Client: My target is a bacterial poly(3-hydroxybutyrate) depolymerase, possibly just one domain of it: MLLRFPVVLICAGMALPAWAGMPCGGDTACMVEGGDYRIEMPGDGDVRGAYVFFHGYKGSAELQMRQHRDLVETTLAHHLAFVAVDGVDGSWSVPNAPSKDRDEFRFVSNVLDDLKDRYDFGAQNTVIGGFSLGASMAYYATCRMGNRVDAMVTFSGVFWDPLPAPSDCVAEQPTAIHFHGRADRTFPLNGRAIGKSYHQGDVFRSVAVLREAAKCDITAGRKIVIDGIECDDVSGCQRGNNVLCIHDGGHEARANLLDAGLREVGFPE

My starting binder is a nanobody: QVQLQESGGGLVQAGGSLRLSCAASGSLPDNRFMTWYRQAPGKQREWVATMFKGDVAKYASSVEGRFTLSRDNAKNTVYLQMNSLKPEDTAVYYCNLKGRYDDYWGQGTQVTVSS

Predicted complex (target, then binder):
């Protein structure tokens, strides 16, 4: 910035960080205030939006892009960029969970701003999601900022106790699909204690928070089938519907479920 | 509706340059990804480059370093500057705008690179 002259200023000028607006993608992280993300585009140029994904505990954006290719390649096949958001030391500082390393709401807001500014990925074509603790991150982000995304597709993680009140969430919730294993012992359906001070939330109650915030008509619920799984679809909401799918597996995020979820929220192959 | 008009094609010798333009008009979608594709005779259409909002451009490996995208937002126009052209670049070049479910295509402009 050529305007970095501190002398005799009545008001301090704003200096942009050196990385602001620099090219990024592929092997180069995209930097924002508070952290970074990595992004990969479909190689055939057929890009319609983005899937913004929060990794599980002890993961990273770099590891996701390098080694956990099944979710990445599934996303690209649906004409979506894969956006791997990076936690702090492999974790997310969500409410009522152990990590206290970052203001995650400000950070996620900065990521969404950067995606909109660089790529025009915004509320009409951004799907948010995550796995395990990263799905918890997605839940809290969507609660506070659901009006900024088009859909949510999540795996094996929800809010932590005490759950947010419905009034803590925006009413303009997107269509959401949550996949959870009946045999999940890491984030069980009814939650569990984590050490002495923390408790994972109940999946059904967590989904109910978002449904109540969105003013969904709980009497308009119906069963639908997604990838052979009977799911509970609640509609009549202010914006999108809310789907809960419980499968027979454990603590996992499966590519075939992501494929079905992206199709269901309006991003087919 | 949406209309895309390509221009700037022609005949050029290998090593030469051309600049293609794609002007968009009509009821443009909110999220717009201006994309160039090309198709040589007897071959499948292939992706060349995509222009995103913040002057972010992505290129196919076959053209990276030789082709450059730019835009004029006031004119809703994207430009493809093609340098160091090779006979293999000979194709009809199509401008494309991607909506959520639909594509919009221009009529194409012929680029012929002679050896």
């Amino acid at each position: 910035m050529l305007l970095r002259f501190p002398v005799v200023l009545i008001c301090a000028g704003m200096a942009l960080p050196a990385w602001a607006g620099m090219p990024c993608g592929g092997d180069t992280a995209c930097m924002v205030e508070g952290g970074d993300y990595r992004i990969e585009m479909p190689g055939d140029g057929d890009v319609r939006g983005a899937y913004v994904f929060f990794h599980g505990y002890k993961g990273s954006a770099e590891l996701q892009m390098r080694q956990h290719r099944d979710l990445v390649e599934t996303t690209l096949a649906h004409h979506l960029a894969f956006v791997a958001v990076d936690g702090v030391d492999g974790s997310w500082s969500v409410p009522n969970a152990p990590s206290k390393d970052r203001d995650e709401f400000r950070f996620v807001s900065n990521v969404l701003d950067d995606l909109k500014d660089r790529y025009d990925f915004g509320a009409q074509n951004t799907v948010i999601g995550g796995f395990s603790l990263g799905a918890s991150m997605a839940y809290y982000a969507t609660c506070r900022m659901g009006n900024r995304v088009d859909a949510m597709v999540t795996f094996s993680g929800v809010f932590w106790d005490p759950l947010p009140a419905p009034s803590d969430c925006v009413a303009e919730q997107p269509t959401a699909i949550h996949f959870h294993g009946r045999a999940d012992r890491t984030f069980p359906l009814n939650g569990r204690a984590i050490g002495k001070s923390y408790h994972q939330g109940d999946v059904f109650r967590s989904v109910a928070v978002l449904r109540e915030a969105a003013k969904c008509d709980i009497t308009a619920g119906r069963k639908i089938v997604i990838d052979g799984i009977e799911c509970d679809d609640v509609s009549g909401c202010q914006r999108g519907n809310n789907v809960l799918c419980i499968h027979d597996g454990g603590h996992e995020a499966r590519a075939n479920l992501l494929d079905a979820g992206l199709r269901e929220v309006g991003f087919p192959e | 509706q949406v209309q895309l008009q390509e221009s700037g094609g022609g005949l050029v010798q290998a090593g030469g340059s051309l600049r293609l333009s794609c002007a968009a008009s009509g009821s443009l979608p909110d999220n717009r990804f201006m994309t160039w594709y090309r198709q040589a005779p007897g071959k499948q259409r292939e992706w060349v480059a995509t222009m995103f909002k913040g002057d972010v451009a992505k290129y196919a490996s076959s053209v990276e370093g030789r082709f450059t995208l730019s835009r004029d937002n006031a004119k809703n126009t994207v430009y493809l500057q093609m340098n160091s052209l090779k006979p293999e670049d000979t194709a009809v070049y199509y401008c494309n705008l991607k909506g959520r479910y639909d594509d919009y295509w221009g009529q194409g402009t012929q680029v012929t690179v002679s050896s």

What is the site like?

Consultant: It is mostly loops, with some helix. The target's Met41 to Arg48 and Lys116 to Asn125 mix charged and hydrophobic side chains, and Asp150 and the stretch around Gly266 complete the surface. Numbering is sequential along each chain, not an antibody scheme. Every structure and binding effect here comes from a model's predictions, not from measurement.

Client: Substitutions are all in the nanobody. What about aspartate 30 to asparagine, tyrosine 101 to threonine and aspartate 103 to proline?

Consultant: Asp30 grazes the target's Asp120, Tyr101 lies against its Gly266 and Pro268, and Asp103 forms a salt bridge with its Arg48. Computed binding goes far down, leaving no reliable pose. Losing the ring or the charge could matter, as could proline's rigidity.

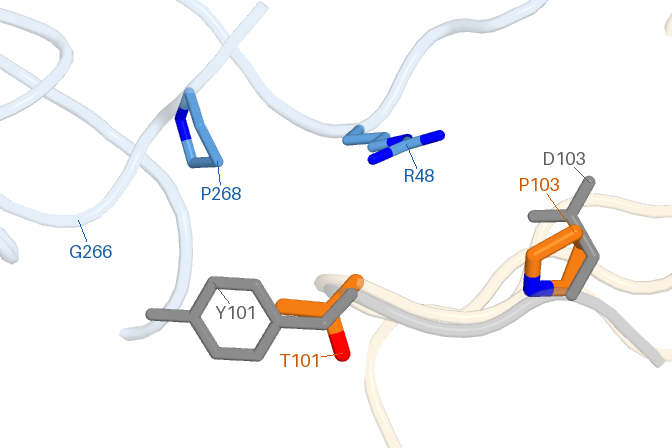
Tyrosine 101 to threonine and aspartate 103 to proline near the target's Arg48, Gly266 and Pro268, with old side chains gray, new ones orange and target residues blue. In every panel, a dashed line is a polar contact in that particular model; the discussion ignores those that don't recur across predictions.

Client: And lysine 53 to tyrosine, arginine 100 to leucine and tyrosine 101 to glutamate?

Consultant: Lys53 contacts the target's Arg118 and Asp120. Arg100 pairs with its Asp150, hydrogen-bonds to the backbone of Val265 and Gly266, and rests on Phe267, while Tyr101 also meets Gly266. This variant is predicted to bind far more weakly and cannot be placed with confidence. Leucine lacks arginine's polar tip, a plausible but unisolated cause.

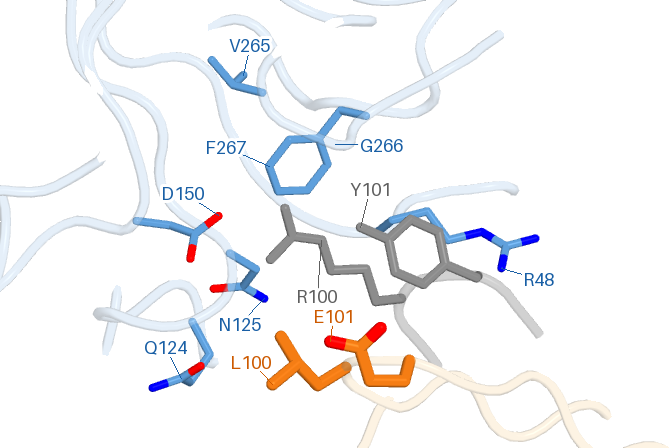
Arginine 100 to leucine and tyrosine 101 to glutamate, overlaid on the earlier pose near the target's Asp150, Gly266 and Phe267.

Client: How about asparagine 31 to aspartate, valine 56 to phenylalanine and aspartate 103 to asparagine?

Consultant: Asn31 touches the target's Asn125, Val56 sits against its Arg118 and Tyr119, and Asp103 pairs with its Arg48. The combination is predicted to be very harmful, with no dependable pose. Crowding by phenylalanine or the relocated negative charge might be responsible.

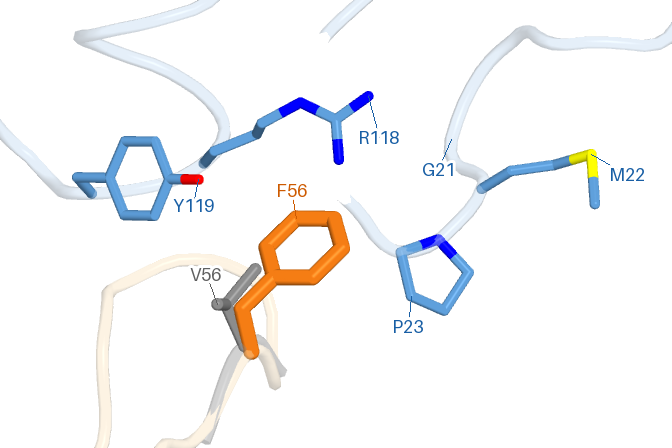
Valine 56 to phenylalanine, overlaid on the earlier pose near the target's Arg118 and Tyr119.

Client: What does lysine 53 to threonine do alone?

Consultant: Lys53, in CDR2, leans on the target's Asp120 and makes a backbone hydrogen bond with its Arg118. The variant is predicted to bind more tightly and becomes the current lead. Threonine keeps those contacts and adds packing against Asp117 and Tyr119. That closer fit may outweigh the backbone hydrogen bonds lost at the nanobody's Gly54 and between its Arg100 and the target's Val265.

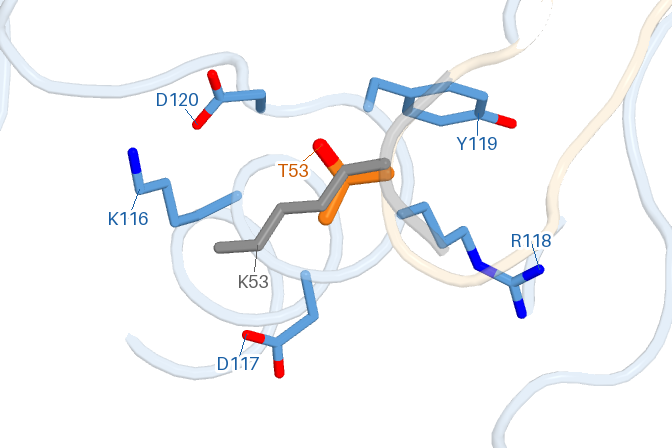
Lysine 53 to threonine beside the target's Asp117, Arg118, Tyr119 and Asp120.

Client: And lysine 98 to serine?

Consultant: Lys98, in CDR3, forms a salt bridge with the target's Asp46, though it also lies near the positive Arg48. Computed binding drops sharply, and the pose becomes uncertain. Short, neutral serine probably cannot replace a long, positive side chain beside Asp46.

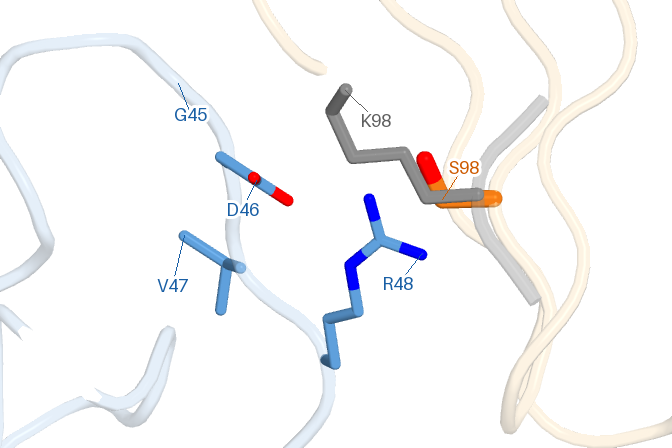
Lysine 98 to serine, overlaid on the earlier pose near the target's Asp46 and Arg48.

Client: What about aspartate 103 to threonine?

Consultant: Asp103 pairs with the target's Arg48 while sitting near the like-charged Asp46. The substitution is predicted to be very harmful, and no trustworthy pose emerges. I infer that negative charge here is worth having despite that acidic neighbor.

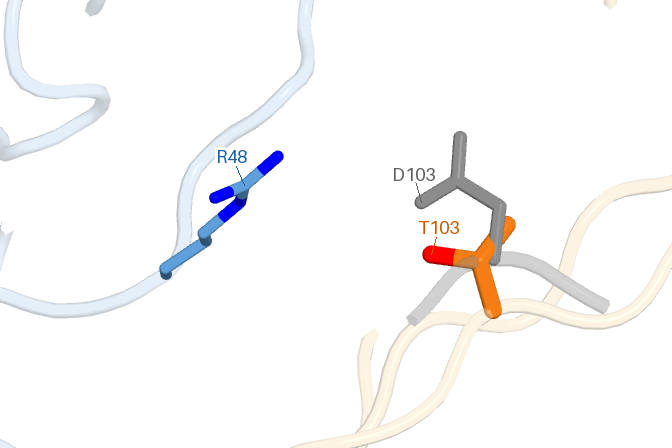
Aspartate 103 to threonine beside the target's Arg48.

Client: Suppose I combine phenylalanine 52 to tyrosine, threonine 53 to isoleucine and arginine 100 to tyrosine?

Consultant: Phe52 nestles against the target's Met41 and Tyr119, Thr53 contacts Asp117 through Asp120, and Arg100 bridges to Asp150. The variant is predicted to bind much more weakly, without a credible placement. A hydroxyl in a hydrophobic patch or the missing arginine could explain it, but the effects cannot be separated.

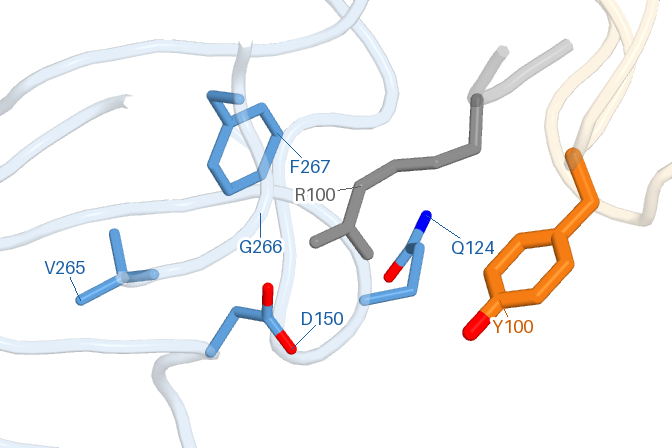
Arginine 100 to tyrosine, overlaid on the earlier pose near the target's Gln124, Asp150 and Phe267.

Client: And asparagine 31 to histidine, threonine 53 to lysine and lysine 58 to asparagine?

Consultant: Asn31 hydrogen-bonds to the backbone of the target's Arg48 and touches Gln124 and Asn125. Thr53 lies along Asp117 through Asp120, and Lys58 bonds to the backbone of Cys24. Computed binding goes up, making this the current lead. His31 hydrogen-bonds to the target's Asp120, the restored Lys53 forms a salt bridge with that same residue, and Asn58 only brushes Met41. Engaging Asp120 from both CDR1 and CDR2 may help, though no single substitution can take the credit here.

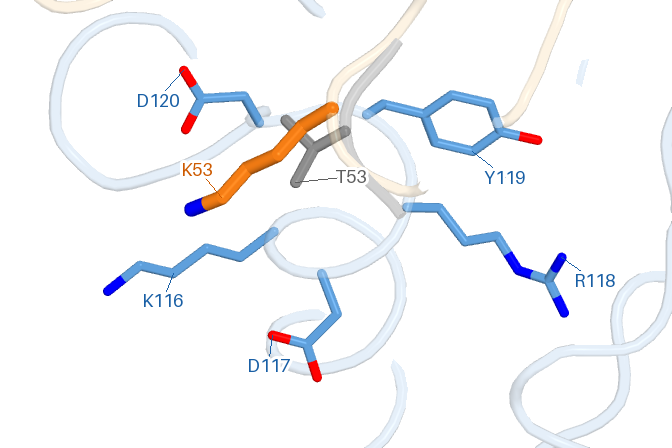
Threonine 53 to lysine beside the target's Arg118, Tyr119 and Asp120.

Client: How about arginine 100 to glycine with aspartate 102 to serine?

Consultant: Arg100 reaches the target's Gln124, Asp150, Gly266 and Phe267, and Asp102's backbone bonds to its Arg48. Together they are predicted to be severely harmful, leaving the pose unresolved. Glycine removes the side chain and may loosen CDR3, although serine could contribute too.

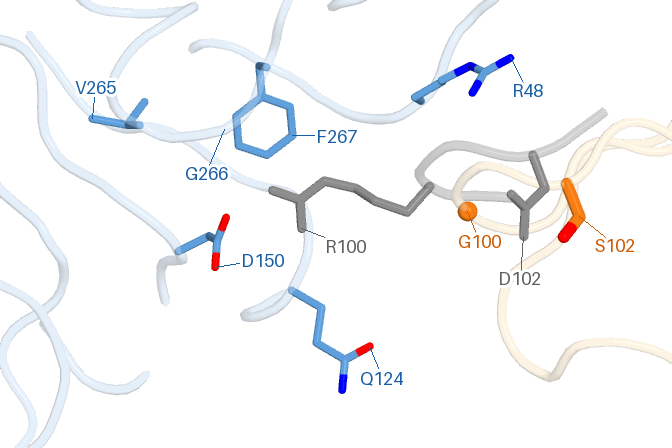
Arginine 100 to glycine and aspartate 102 to serine near the target's Arg48, Asp150 and Phe267.

Client: What of arginine 32 to lysine, lysine 98 to tyrosine and arginine 100 to phenylalanine?

Consultant: Arg32 skims the target's Asp120, while Lys98 and Arg100 pair with its Asp46 and Asp150. Computed binding falls steeply, with no convincing pose. Neutral rings are probably poor partners for those aspartates.

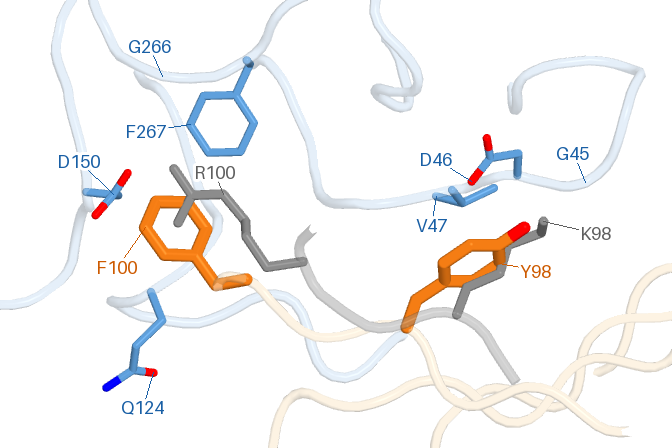
Arginine 100 to phenylalanine and lysine 98 to tyrosine near the target's Asp46, Asp150 and Phe267.

Client: And aspartate 103 to glutamate?

Consultant: Asp103 still has its salt bridge to the target's Arg48. This substitution is predicted to be harmless but no real help, so the current lead stays. Glutamate hardly contacts Arg48, and the nanobody's Lys98 loses its bridge to Asp46, while Arg100 gains a backbone bond to Arg48. Compared with threonine, this suggests that keeping the charge matters more than the exact pairing.

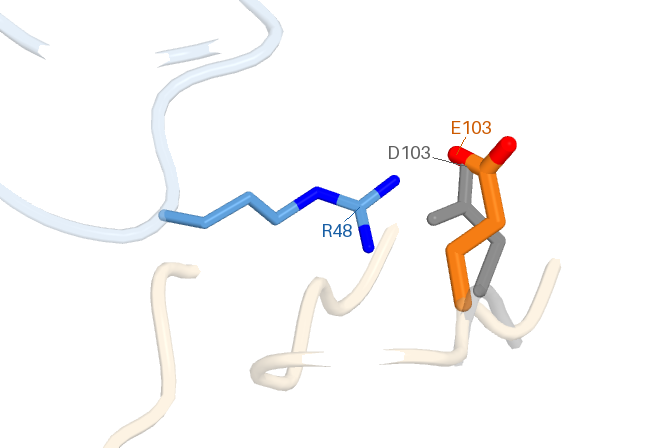
Aspartate 103 to glutamate beside the target's Arg48.

Client: What does glycine 54 to alanine do?

Consultant: Gly54 makes a backbone hydrogen bond with the target's Arg118. The variant is predicted to bind more weakly. Alanine loses that bond and just grazes Asp117, and the nanobody's Lys98 stops packing against Arg48. The Thr53 variant also lacks Gly54's bond, so the cost may lie in the added methyl group or a backbone shape that suits glycine.

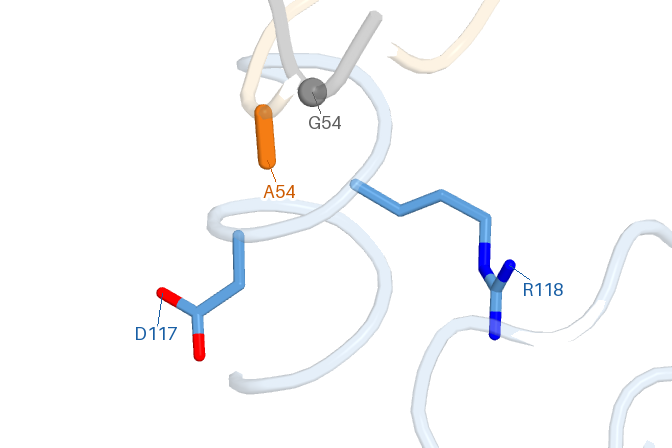
Glycine 54 to alanine beside the target's Asp117 and Arg118.

Client: And histidine 31 to asparagine together with glycine 54 to alanine?

Consultant: His31 bonds to the target's Asp120 and touches Gln124, and Gly54 bonds to Arg118. Computed binding goes far down, further than with alanine alone. Asn31 rests against Gln124 and Asn125 but makes no bond to Asp120. The extra drop suggests that histidine contributes, probably through that bond.

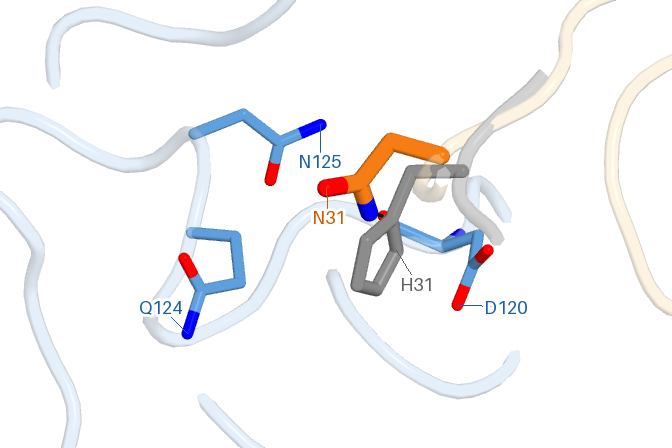
Histidine 31 to asparagine beside the target's Asp120, Gln124 and Asn125.

Client: What about threonine 35 to proline with glycine 99 to asparagine?

Consultant: Thr35 has only a glancing contact with the target's Gly45, and Gly99's backbone bonds to its Arg48. This variant is predicted to bind more tightly and becomes the current lead. Both contacts persist. The nanobody's Asp103 no longer sits close to the like-charged Asp46, but Tyr101 loses its hydrogen bond to Gly266. The contacts don't clearly explain the gain; either substitution might steady the nanobody's shape.

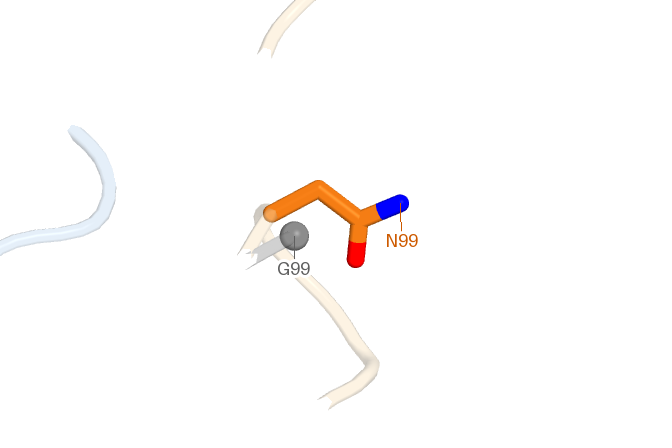
Glycine 99 to asparagine, with no target residue near enough to be drawn.

Client: Which design is best overall?

Consultant: That one, which is predicted to bind far more tightly than the start, with a confidently modelled interface. It carries His31, Pro35, Asn58 and Asn99, with position 53 back to lysine: QVQLQESGGGLVQAGGSLRLSCAASGSLPDHRFMPWYRQAPGKQREWVATMFKGDVANYASSVEGRFTLSRDNAKNTVYLQMNSLKPEDTAVYYCNLKNRYDDYWGQGTQVTVSS

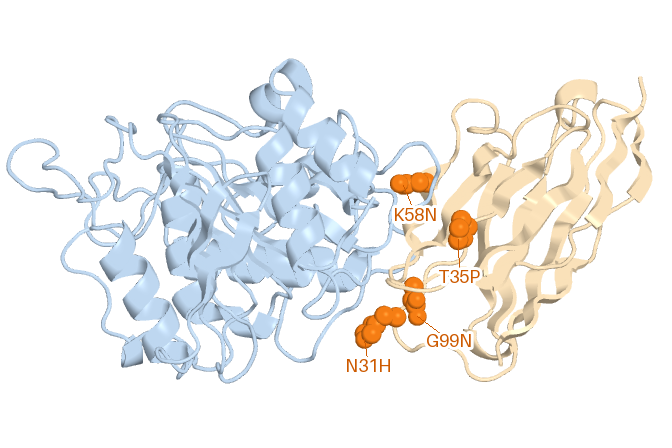
The whole final complex, with the target pale blue, the nanobody pale orange and side chains that differ from the start as orange spheres.

Client: So what does this target want from a binder?

Consultant: The predictions favor complementing its charges: lysine at binder position 98 for the target's Asp46, an acidic residue at 103 near Arg48, and histidine at 31 for Asp120. Position 53 suits lysine paired with Asp120 or a closely packed threonine. Arginine at 100, facing Asp150, also looks important, though it is never changed alone.

Around these, the modelled interface uses the binder's Phe33 against the target's Arg48 and Phe121, Phe52 against Met41, Val47 and Tyr119, Val56 against Arg118 and Tyr119, and framework Tyr37 and Trp47 at Asp44. The predictions favor keeping glycine at 54, where even alanine costs computed binding, and avoiding neutral replacements at 98, 100 and 103.